# Designing a nanobody against an MlrC C-terminal domain-containing protein

How can a binder grip exposed β-strands where charged, hydroxyl-bearing and hydrocarbon side chains lie side by side? Covering hydrocarbon is generally favorable, but polar groups that lose their water need new partners. That is the problem posed by this site on the microcystin LR degradation protein MlrC C-terminal domain-containing protein from Chlorogloea sp. CCALA 695.

Target sequence, possibly a single domain: MTVEIVSLSNKLTTGGTAVCKGILEFSNYSKDGETKTSLSYEGYGAAAVSLMNAGVYSNGIAIGYVDIVDRTPVFKINSFIHTGLPIVVAEEEFVMTTLG

Starting nanobody (VHH): QVQLQESGGGLVQPGGSLRLSCAASGFTLINYETGWFRQAPGKEREFVAASRAARGITNYADSVKGRFTISTDNAKNTVYLQMNSLNSGDTAVYYCAASRRYTPGKMRPSLADYWGQGTQVTVSS

Computed backbone of the complex, before any changes:
Amino acid sequence: MTVEIVSLSNKLTTGGTAVCKGILEFSNYSKDGETKTSLSYEGYGAAAVSLMNAGVYSNGIAIGYVDIVDRTPVFKINSFIHTGLPIVVAEEEFVMTTLG
Amino acid sequence: QVQLQESGGGLVQPGGSLRLSCAASGFTLINYETGWFRQAPGKEREFVAASRAARGITNYADSVKGRFTISTDNAKNTVYLQMNSLNSGDTAVYYCAASRRYTPGKMRPSLADYWGQGTQVTVSS
């Protein structure tokens, strides 16, 4: 899932595992233009370290699953790959290429 | 049961103030764009204000800029509209809306997933 990290907080669990939480944002594209959606996320261990190293407003690929925590959908990040370029921009270029 | 419930409307004198509240139940507002629209008799519904709490972004109709302030309280799952310096042109039914998807700028009513039932605001001497 191609995302931007909008907010980020971190701590350790009682067992000493790194935790990173916050809000991520992703884009949806249609013939009517771009819309955006926000989603709460949580990352643990190596994923939390990757998120902390990437930082707020970083773009990347989040790999994981969605769970419901206290009536809120939360993306549980198993892996976060910080990209130097937004994947959303690449998808736009792909669509333009297929049209062109 | 999913619901948005507005409150705080009423009769107020010109130059007065009101604070509208919109409490969400059955879902959590944190990942929604929330907003206020209003409709006067015989007129189309118009955009008033919107907020994306996750980024701290707000947007206002030109007719209310500087007079109205939208805010959210995530702990209470509630969005507010503080209305100051009210005039007769602000008389309308005010509706709260919430949308999972959003665009830059004004909130699009066609994207709203949920609407409140409305609360009447009347500005008269």

All structures and binding outcomes here are computed, and none has been tested by experiment. Residues are numbered sequentially along each chain, without an antibody numbering scheme. Each trial modifies the best design so far and is compared with it. Replacements are always in the binder.

## Trial 1: R101K

Arg101, in the binder's CDR3, rests against the target's Asn28. Can lysine do the same job?

Prediction: The variant is predicted to bind more weakly and is dropped. It cannot be placed reliably on the target. Lysine keeps the charge, so arginine's broad, flat guanidinium group may be what matters.

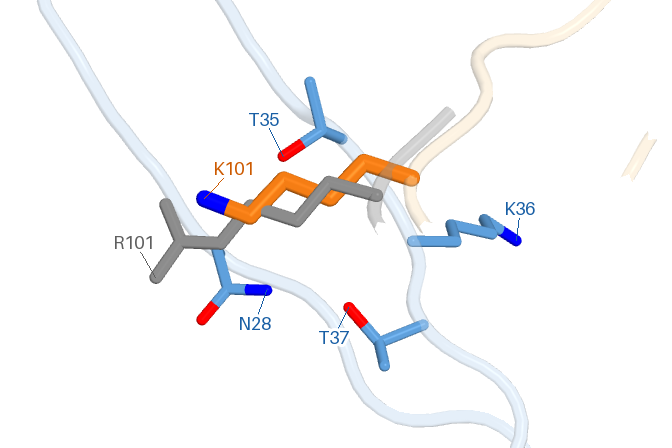
R101K near the target's Asn28, Thr35, Lys36 and Thr37, with the old side chain gray, the new one orange and target residues blue. Each close-up shows one of several predicted models, with close polar atoms joined by dashes; some don't hold up in repeat predictions, and the text doesn't count them.

## Trial 2: N31R

Asn31 in CDR1 touches the target's Ser38 and Leu39 and hydrogen-bonds to its Ser40. What happens with arginine here?

Prediction: It comes out behind in the prediction, and Asn31 stays. The binding arrangement is uncertain, but a long, charged side chain may suit this uncharged patch poorly.

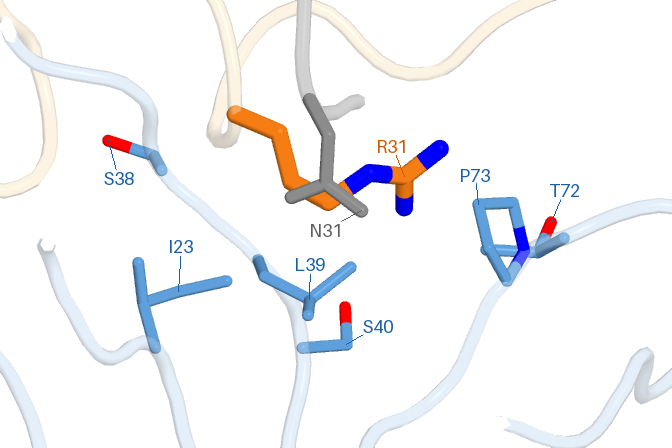
N31R with the target's Ile23, Ser38, Leu39 and Ser40.

## Trial 3: T28Y, R100E, T103L

Thr28 in CDR1 hydrogen-bonds to the target's Thr72, while Arg100 and Thr103 in CDR3 lie against its Thr37 and Thr35, respectively. How do tyrosine, glutamate and leucine fare in their places?

Prediction: The predicted loss is large, and none is kept. No trustworthy complex emerges. Reversing a charge near an acidic surface could contribute, but the three effects cannot be separated.

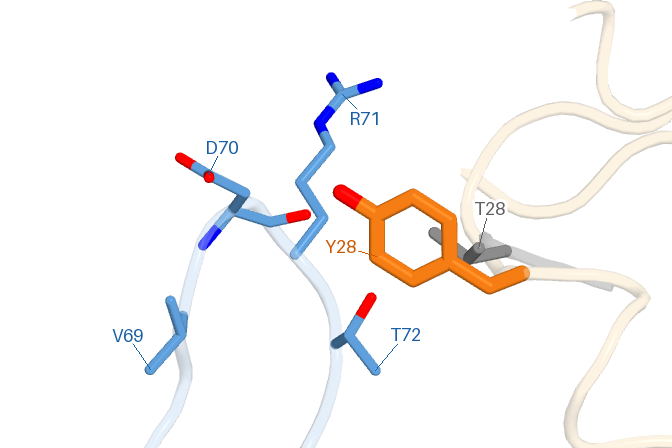
T28Y laid onto the earlier design's pose, near the target's Asp70, Arg71 and Thr72.

## Trial 4: G26A, Y102H, R108Y

Gly26 in CDR1 grazes the target's Arg71, and Arg108 in CDR3 grazes its Asp32. Tyr102, also in CDR3, hydrogen-bonds to the target's Glu25 and Ser38, lies along its Glu25, Lys36 and Thr37, and pairs backbone to backbone with Lys36. What does changing all three do?

Prediction: The set is predicted to be deleterious and is discarded. Its position on the target is unresolved. Histidine may fall short of tyrosine's partners, although the other replacements could also be responsible.

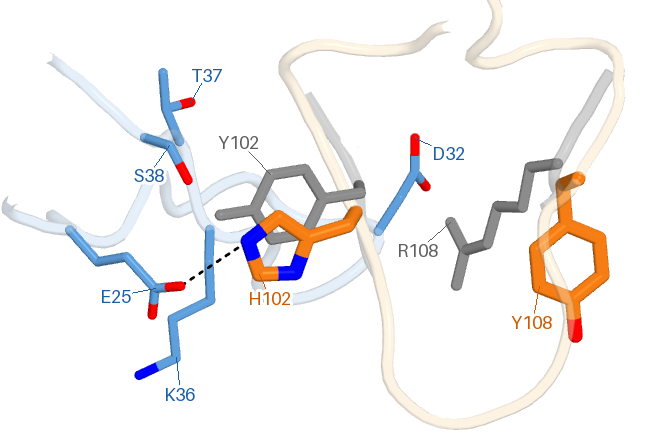
Y102H and R108Y with the target's Glu25, Asp32, Lys36 and Ser38.

## Trial 5: N31I, A54W, Y102N

Asn31 meets the target's Ser38 to Ser40, Ala54 in CDR2 touches its Ile23, and Tyr102 bridges its Glu25 and Ser38. What if the first two become more hydrophobic and the third shrinks?

Prediction: The combination is predicted to be neutral and is not adopted. Ile31 contacts the target's Ser38, Leu39 and Pro73, with a backbone hydrogen bond to Ser38. Trp54 covers the target's Val6, Ile23 and Ser38 and hydrogen-bonds to its Glu25. Asn102 holds only the target's Lys36, keeping the backbone pairing. Gains at 31 and 54 may offset the missing ring.

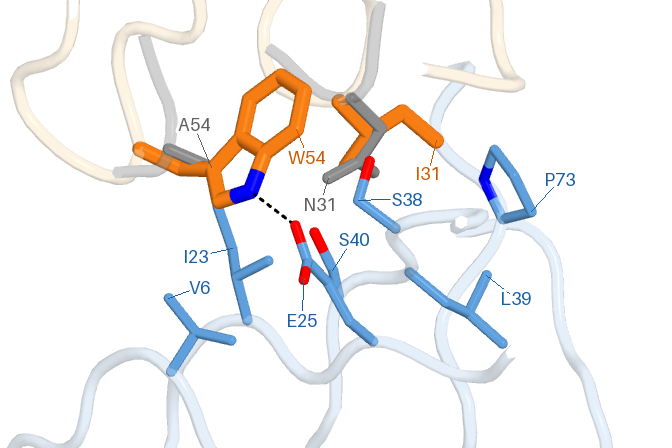
N31I and A54W with the target's Val6, Ile23, Glu25, Ser38 and Leu39.

## Trial 6: R55S

Arg55 in CDR2 forms salt bridges with the target's Glu4 and Glu25 and leans on its Val6. Will serine serve?

Prediction: The variant is predicted to bind much more weakly, so Arg55 stays. No dependable binding mode is found, probably because serine has neither the charge nor the reach to engage the glutamates.

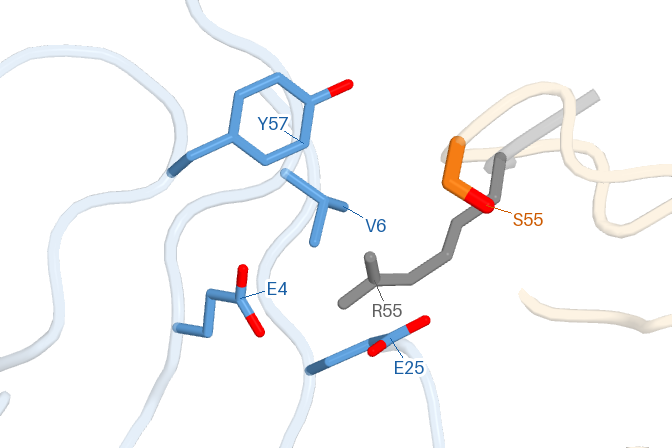
R55S with the target's Glu4, Val6 and Glu25.

## Trial 7: N31L

Asn31 still touches the target's Ser38 and Leu39 and hydrogen-bonds to its Ser40. How does leucine, similar in size but nonpolar, compare?

Prediction: Leucine brings a predicted gain and is carried forward. It nestles against the target's Ile23, Ser38 and Leu39, and the binder's Ile30 now reaches Ile23 too. Covering hydrocarbon seems worth more here than the hydrogen bond, which also fits arginine's predicted loss.

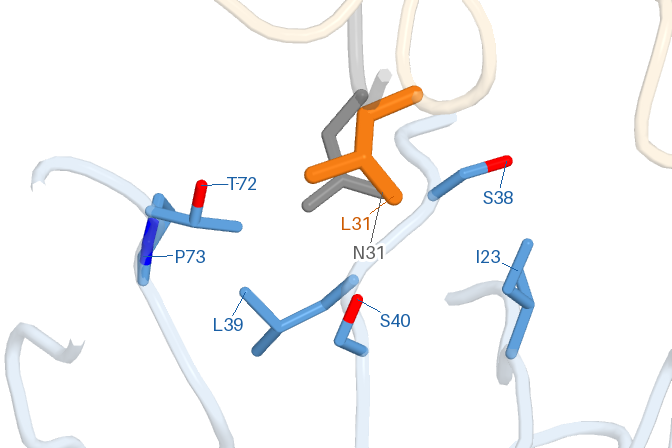
N31L with the target's Ile23, Ser38, Leu39 and Ser40.

## Trial 8: T28P, L29I, A53S

Thr28 hydrogen-bonds to the target's Thr72, whereas Leu29 in CDR1 and Ala53 in CDR2 make no lasting contact. What follows from proline, isoleucine and serine at these positions?

Prediction: The variant comes out ahead in the prediction, and all three are kept. None of the new residues touches the target consistently, so contacts do not explain the result. An effect on loop shape is possible.

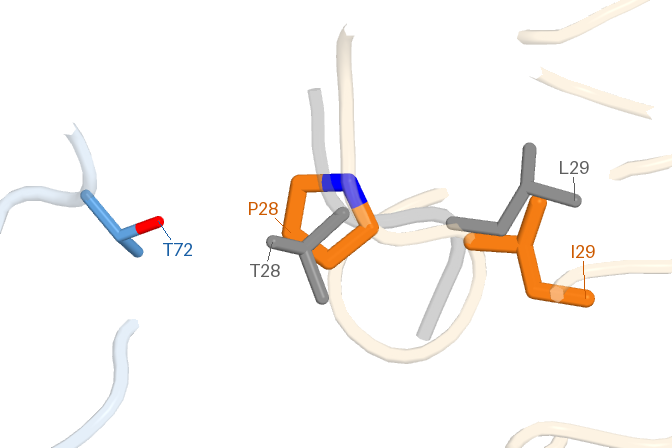
T28P and L29I with the target's Thr72.

## Trial 9: P104Y

Pro104 in CDR3 has no persistent partner on the target. Does a tyrosine make a difference?

Prediction: Predicted binding is about the same, and proline remains. Tyr104 lies against the target's Lys36, but this contact may add little, or only repay the loss of proline's rigidity.

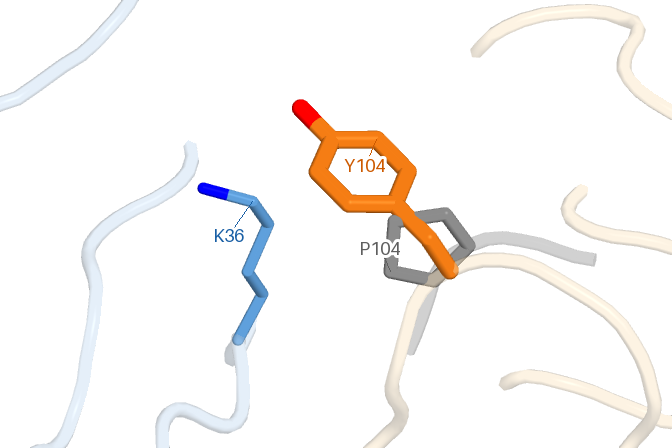
P104Y with the target's Lys36.

## Trial 10: R52L, S99A, A112V

Arg52 in CDR2 only brushes the target's Glu25, and Ser99 and Ala112 in CDR3 make no regular contact. How do more hydrophobic residues fare?

Prediction: The trio is predicted to be beneficial and joins the best design so far. Leu52 still just brushes the target's Glu25, and Ala99 and Val112 remain out of steady contact. The binder's Leu111 now meets the target's Thr35, suggesting that CDR3 settles differently, though no single replacement can be credited.

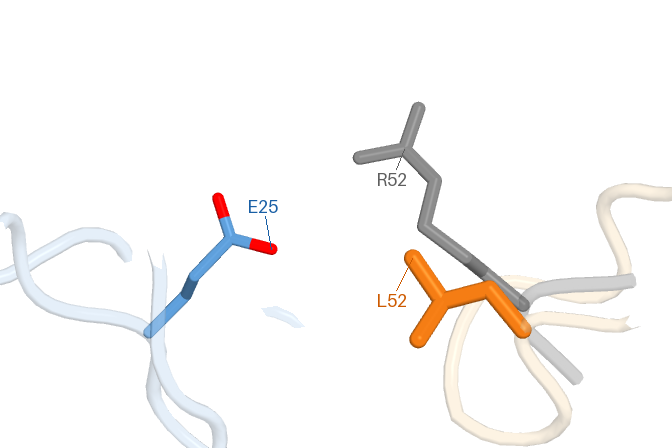
R52L with the target's Glu25.

## Trial 11: A54W, R101H

Ala54 touches the target's Ile23. Arg101 by now contacts the target's Asn28 and Thr35 and forms a salt bridge with its Asp32. What do tryptophan and histidine do together?

Prediction: The pair falls far behind in the prediction and is set aside. Trp54 spreads over the target's Val6, Ile23, Glu25 and Ser38, but His101 touches only its Thr37. The binder's Arg55 loses the target's Val6, and Thr103 and Leu111 leave its Thr35, although Thr103 gains a hydrogen bond to the backbone of the target's Glu34. Since Trp54 appeared in a neutral combination earlier, losing Arg101 is the likelier cause, though this trial does not isolate it.

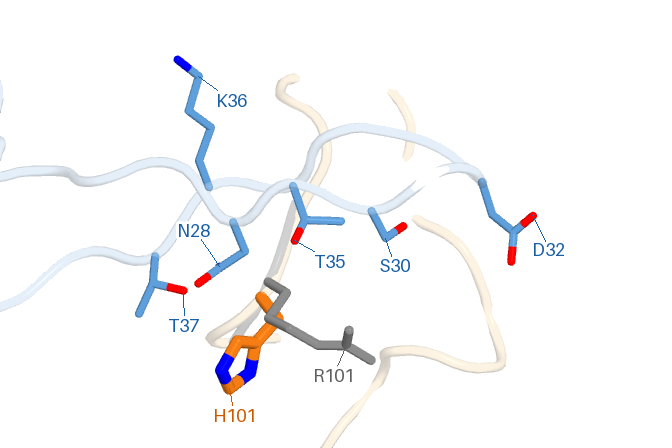
R101H with the target's Asn28, Asp32, Thr35 and Thr37.

## Trial 12: I30L, R55Q, Y102Q

Ile30 touches the target's Ile23, Arg55 pairs with its Glu4 and Glu25, and Tyr102 spans its Glu25 and Lys36 to Ser38. Can leucine and two glutamines stand in?

Prediction: This is a large predicted loss, and nothing is retained. The complex cannot be modelled with confidence. Removing Arg55's charge is a plausible cause, given trial 6, but the other changes may add to it.

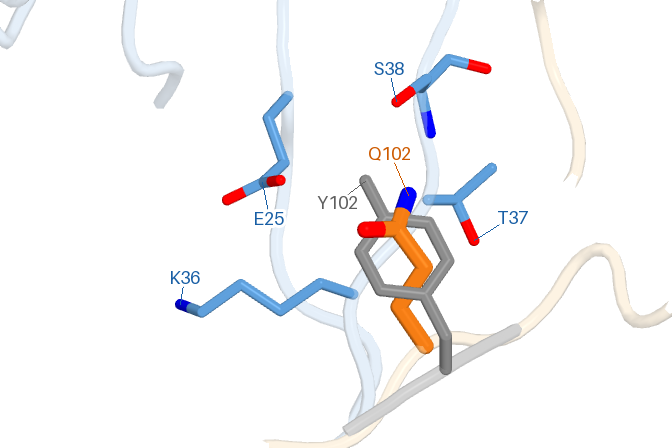
Y102Q laid onto the earlier design's pose, with the target's Glu25, Lys36, Thr37 and Ser38.

## Trial 13: R100K, P104Y

Arg100 lies against the target's Thr37, bonds to it through its own backbone, and hydrogen-bonds to the backbone of the target's Ser38. Pro104 has no steady partner. What comes of lysine and tyrosine together?

Prediction: The variant is predicted to bind more tightly, and both are kept. Lys100 preserves arginine's contacts, while Tyr104 lies against the target's Lys36 and Glu25 and hydrogen-bonds to the latter. The binder's Pro28 gains the target's Thr72, as Thr103 and Leu111 ease away from its Thr35. The new bond to Glu25 may help, but P104Y alone was neutral in trial 9, so Lys100 or the replacements from trial 10 may matter too.

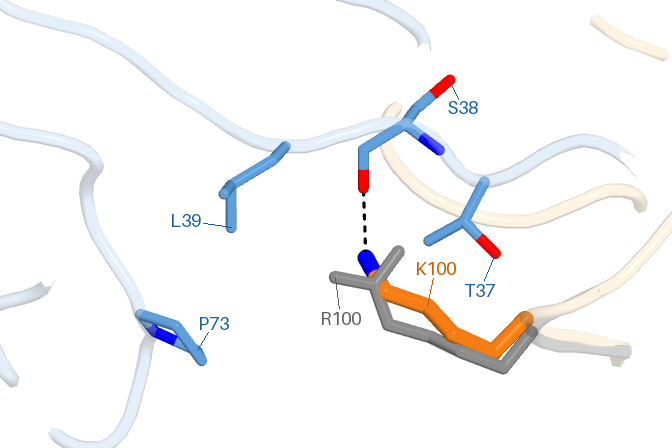
R100K with the target's Thr37, Ser38 and Leu39.

## Trial 14: L111D

Leu111 in CDR3 now only skims the target's Thr35. What does aspartate do here?

Prediction: The replacement is predicted to be neutral, and leucine stays. Asp111 makes no lasting contact, while the binder's Arg101 picks up the target's Asn28. Position 111 appears to be peripheral.

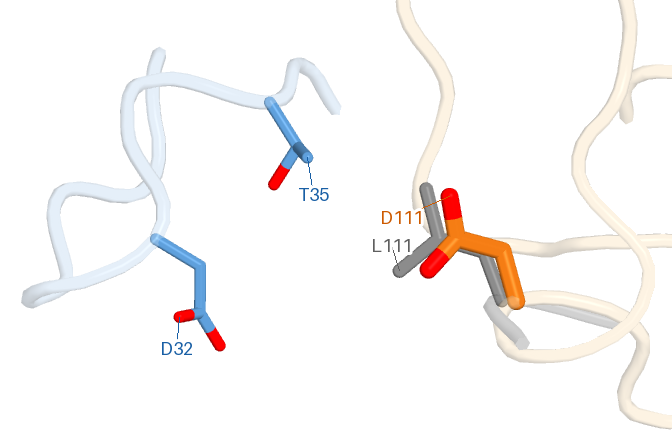
L111D with the target's Asp32 and Thr35.

## Trial 15: R55Y

Arg55 retains its salt bridges to the target's Glu4 and Glu25 and its contact with Val6. Can a large aromatic hydrogen-bond donor substitute?

Prediction: Tyrosine is predicted to be strongly deleterious and is not kept. The variant finds no convincing placement. As small and large neutral residues both fare poorly, positive charge with long reach is probably the requirement.

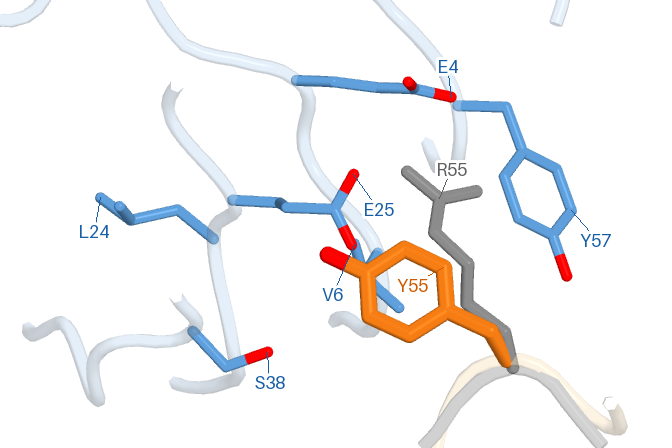
R55Y laid onto the earlier design's pose, with the target's Glu4, Val6 and Glu25.

## Trial 16: R108K

Arg108 now hydrogen-bonds to the backbone of the target's Asp32. How does lysine compare?

Prediction: The two come out about level in the prediction, and arginine remains. Lys108 has no steady partner, and the binder's Pro28 loses the target's Thr72, so both contacts seem to contribute little.

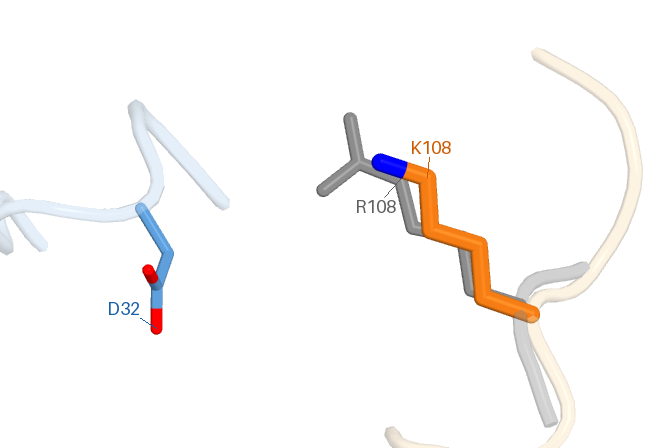
R108K with the target's Asp32.

## Trial 17: I30T, R55L, K100R

Ile30 touches the target's Ile23, Arg55 pairs with its Glu4 and Glu25, and Lys100 holds its Thr37 and Ser38. What is the effect of threonine, leucine and a return to arginine?

Prediction: The variant is predicted to bind far more weakly and is dropped. Its placement is too uncertain to interpret. Arg100 was present in earlier leading designs, so suspicion falls mainly on Leu55, which cannot form salt bridges, and perhaps on the less hydrophobic Thr30.

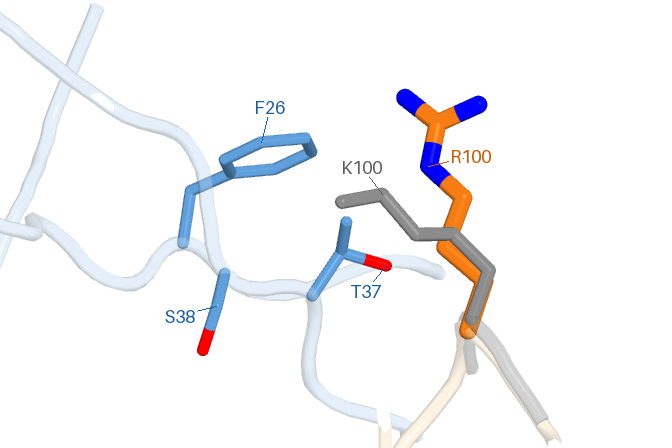
K100R laid onto the earlier design's pose, with the target's Phe26, Thr37 and Ser38.

## What this target wants from a binder

The best design overall comes from trial 13 and carries T28P, L29I, N31L, R52L, A53S, S99A, R100K, P104Y and A112V. It is predicted to bind far more tightly than the start, with a confidently modelled interface.

Final sequence: QVQLQESGGGLVQPGGSLRLSCAASGFPIILYETGWFRQAPGKEREFVAASLSARGITNYADSVKGRFTISTDNAKNTVYLQMNSLNSGDTAVYYCAAAKRYTYGKMRPSLVDYWGQGTQVTVSS

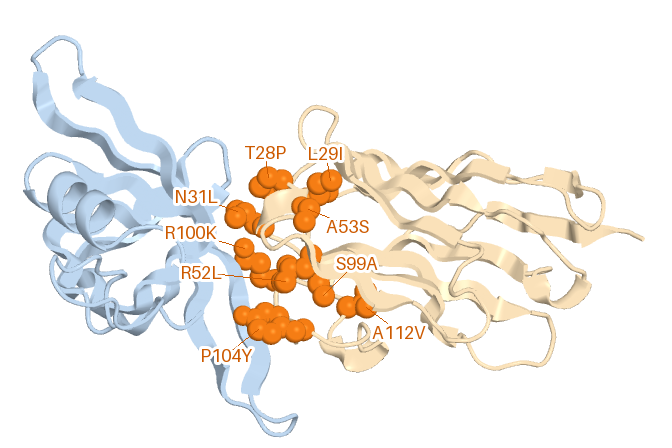
The final complex, with the target pale blue, the binder pale orange and side chains that differ from the start as orange spheres.

The predictions favor arginine at binder position 55, facing the target's Glu4 and Glu25, and aliphatic residues at 30 and 31 against its Ile23, with Leu31 also covering Leu39. In CDR3 they favor Lys100 along the target's Thr37 and Ser38, arginine at 101, and tyrosines at 102 and 104 that lie against the target's Lys36 and hydrogen-bond to its Glu25. Position 102 also pairs with the target's backbone. The support for Ile30, Lys100 and both tyrosines comes from contacts and combined replacements, so it is less direct.

Positions 108 and 111 appear tolerant, and extra bulk at 54 shows no predicted benefit in the combinations tried. The predictions argue against arginine at 31, against replacing Arg101 even with lysine, and most consistently against an uncharged residue at 55.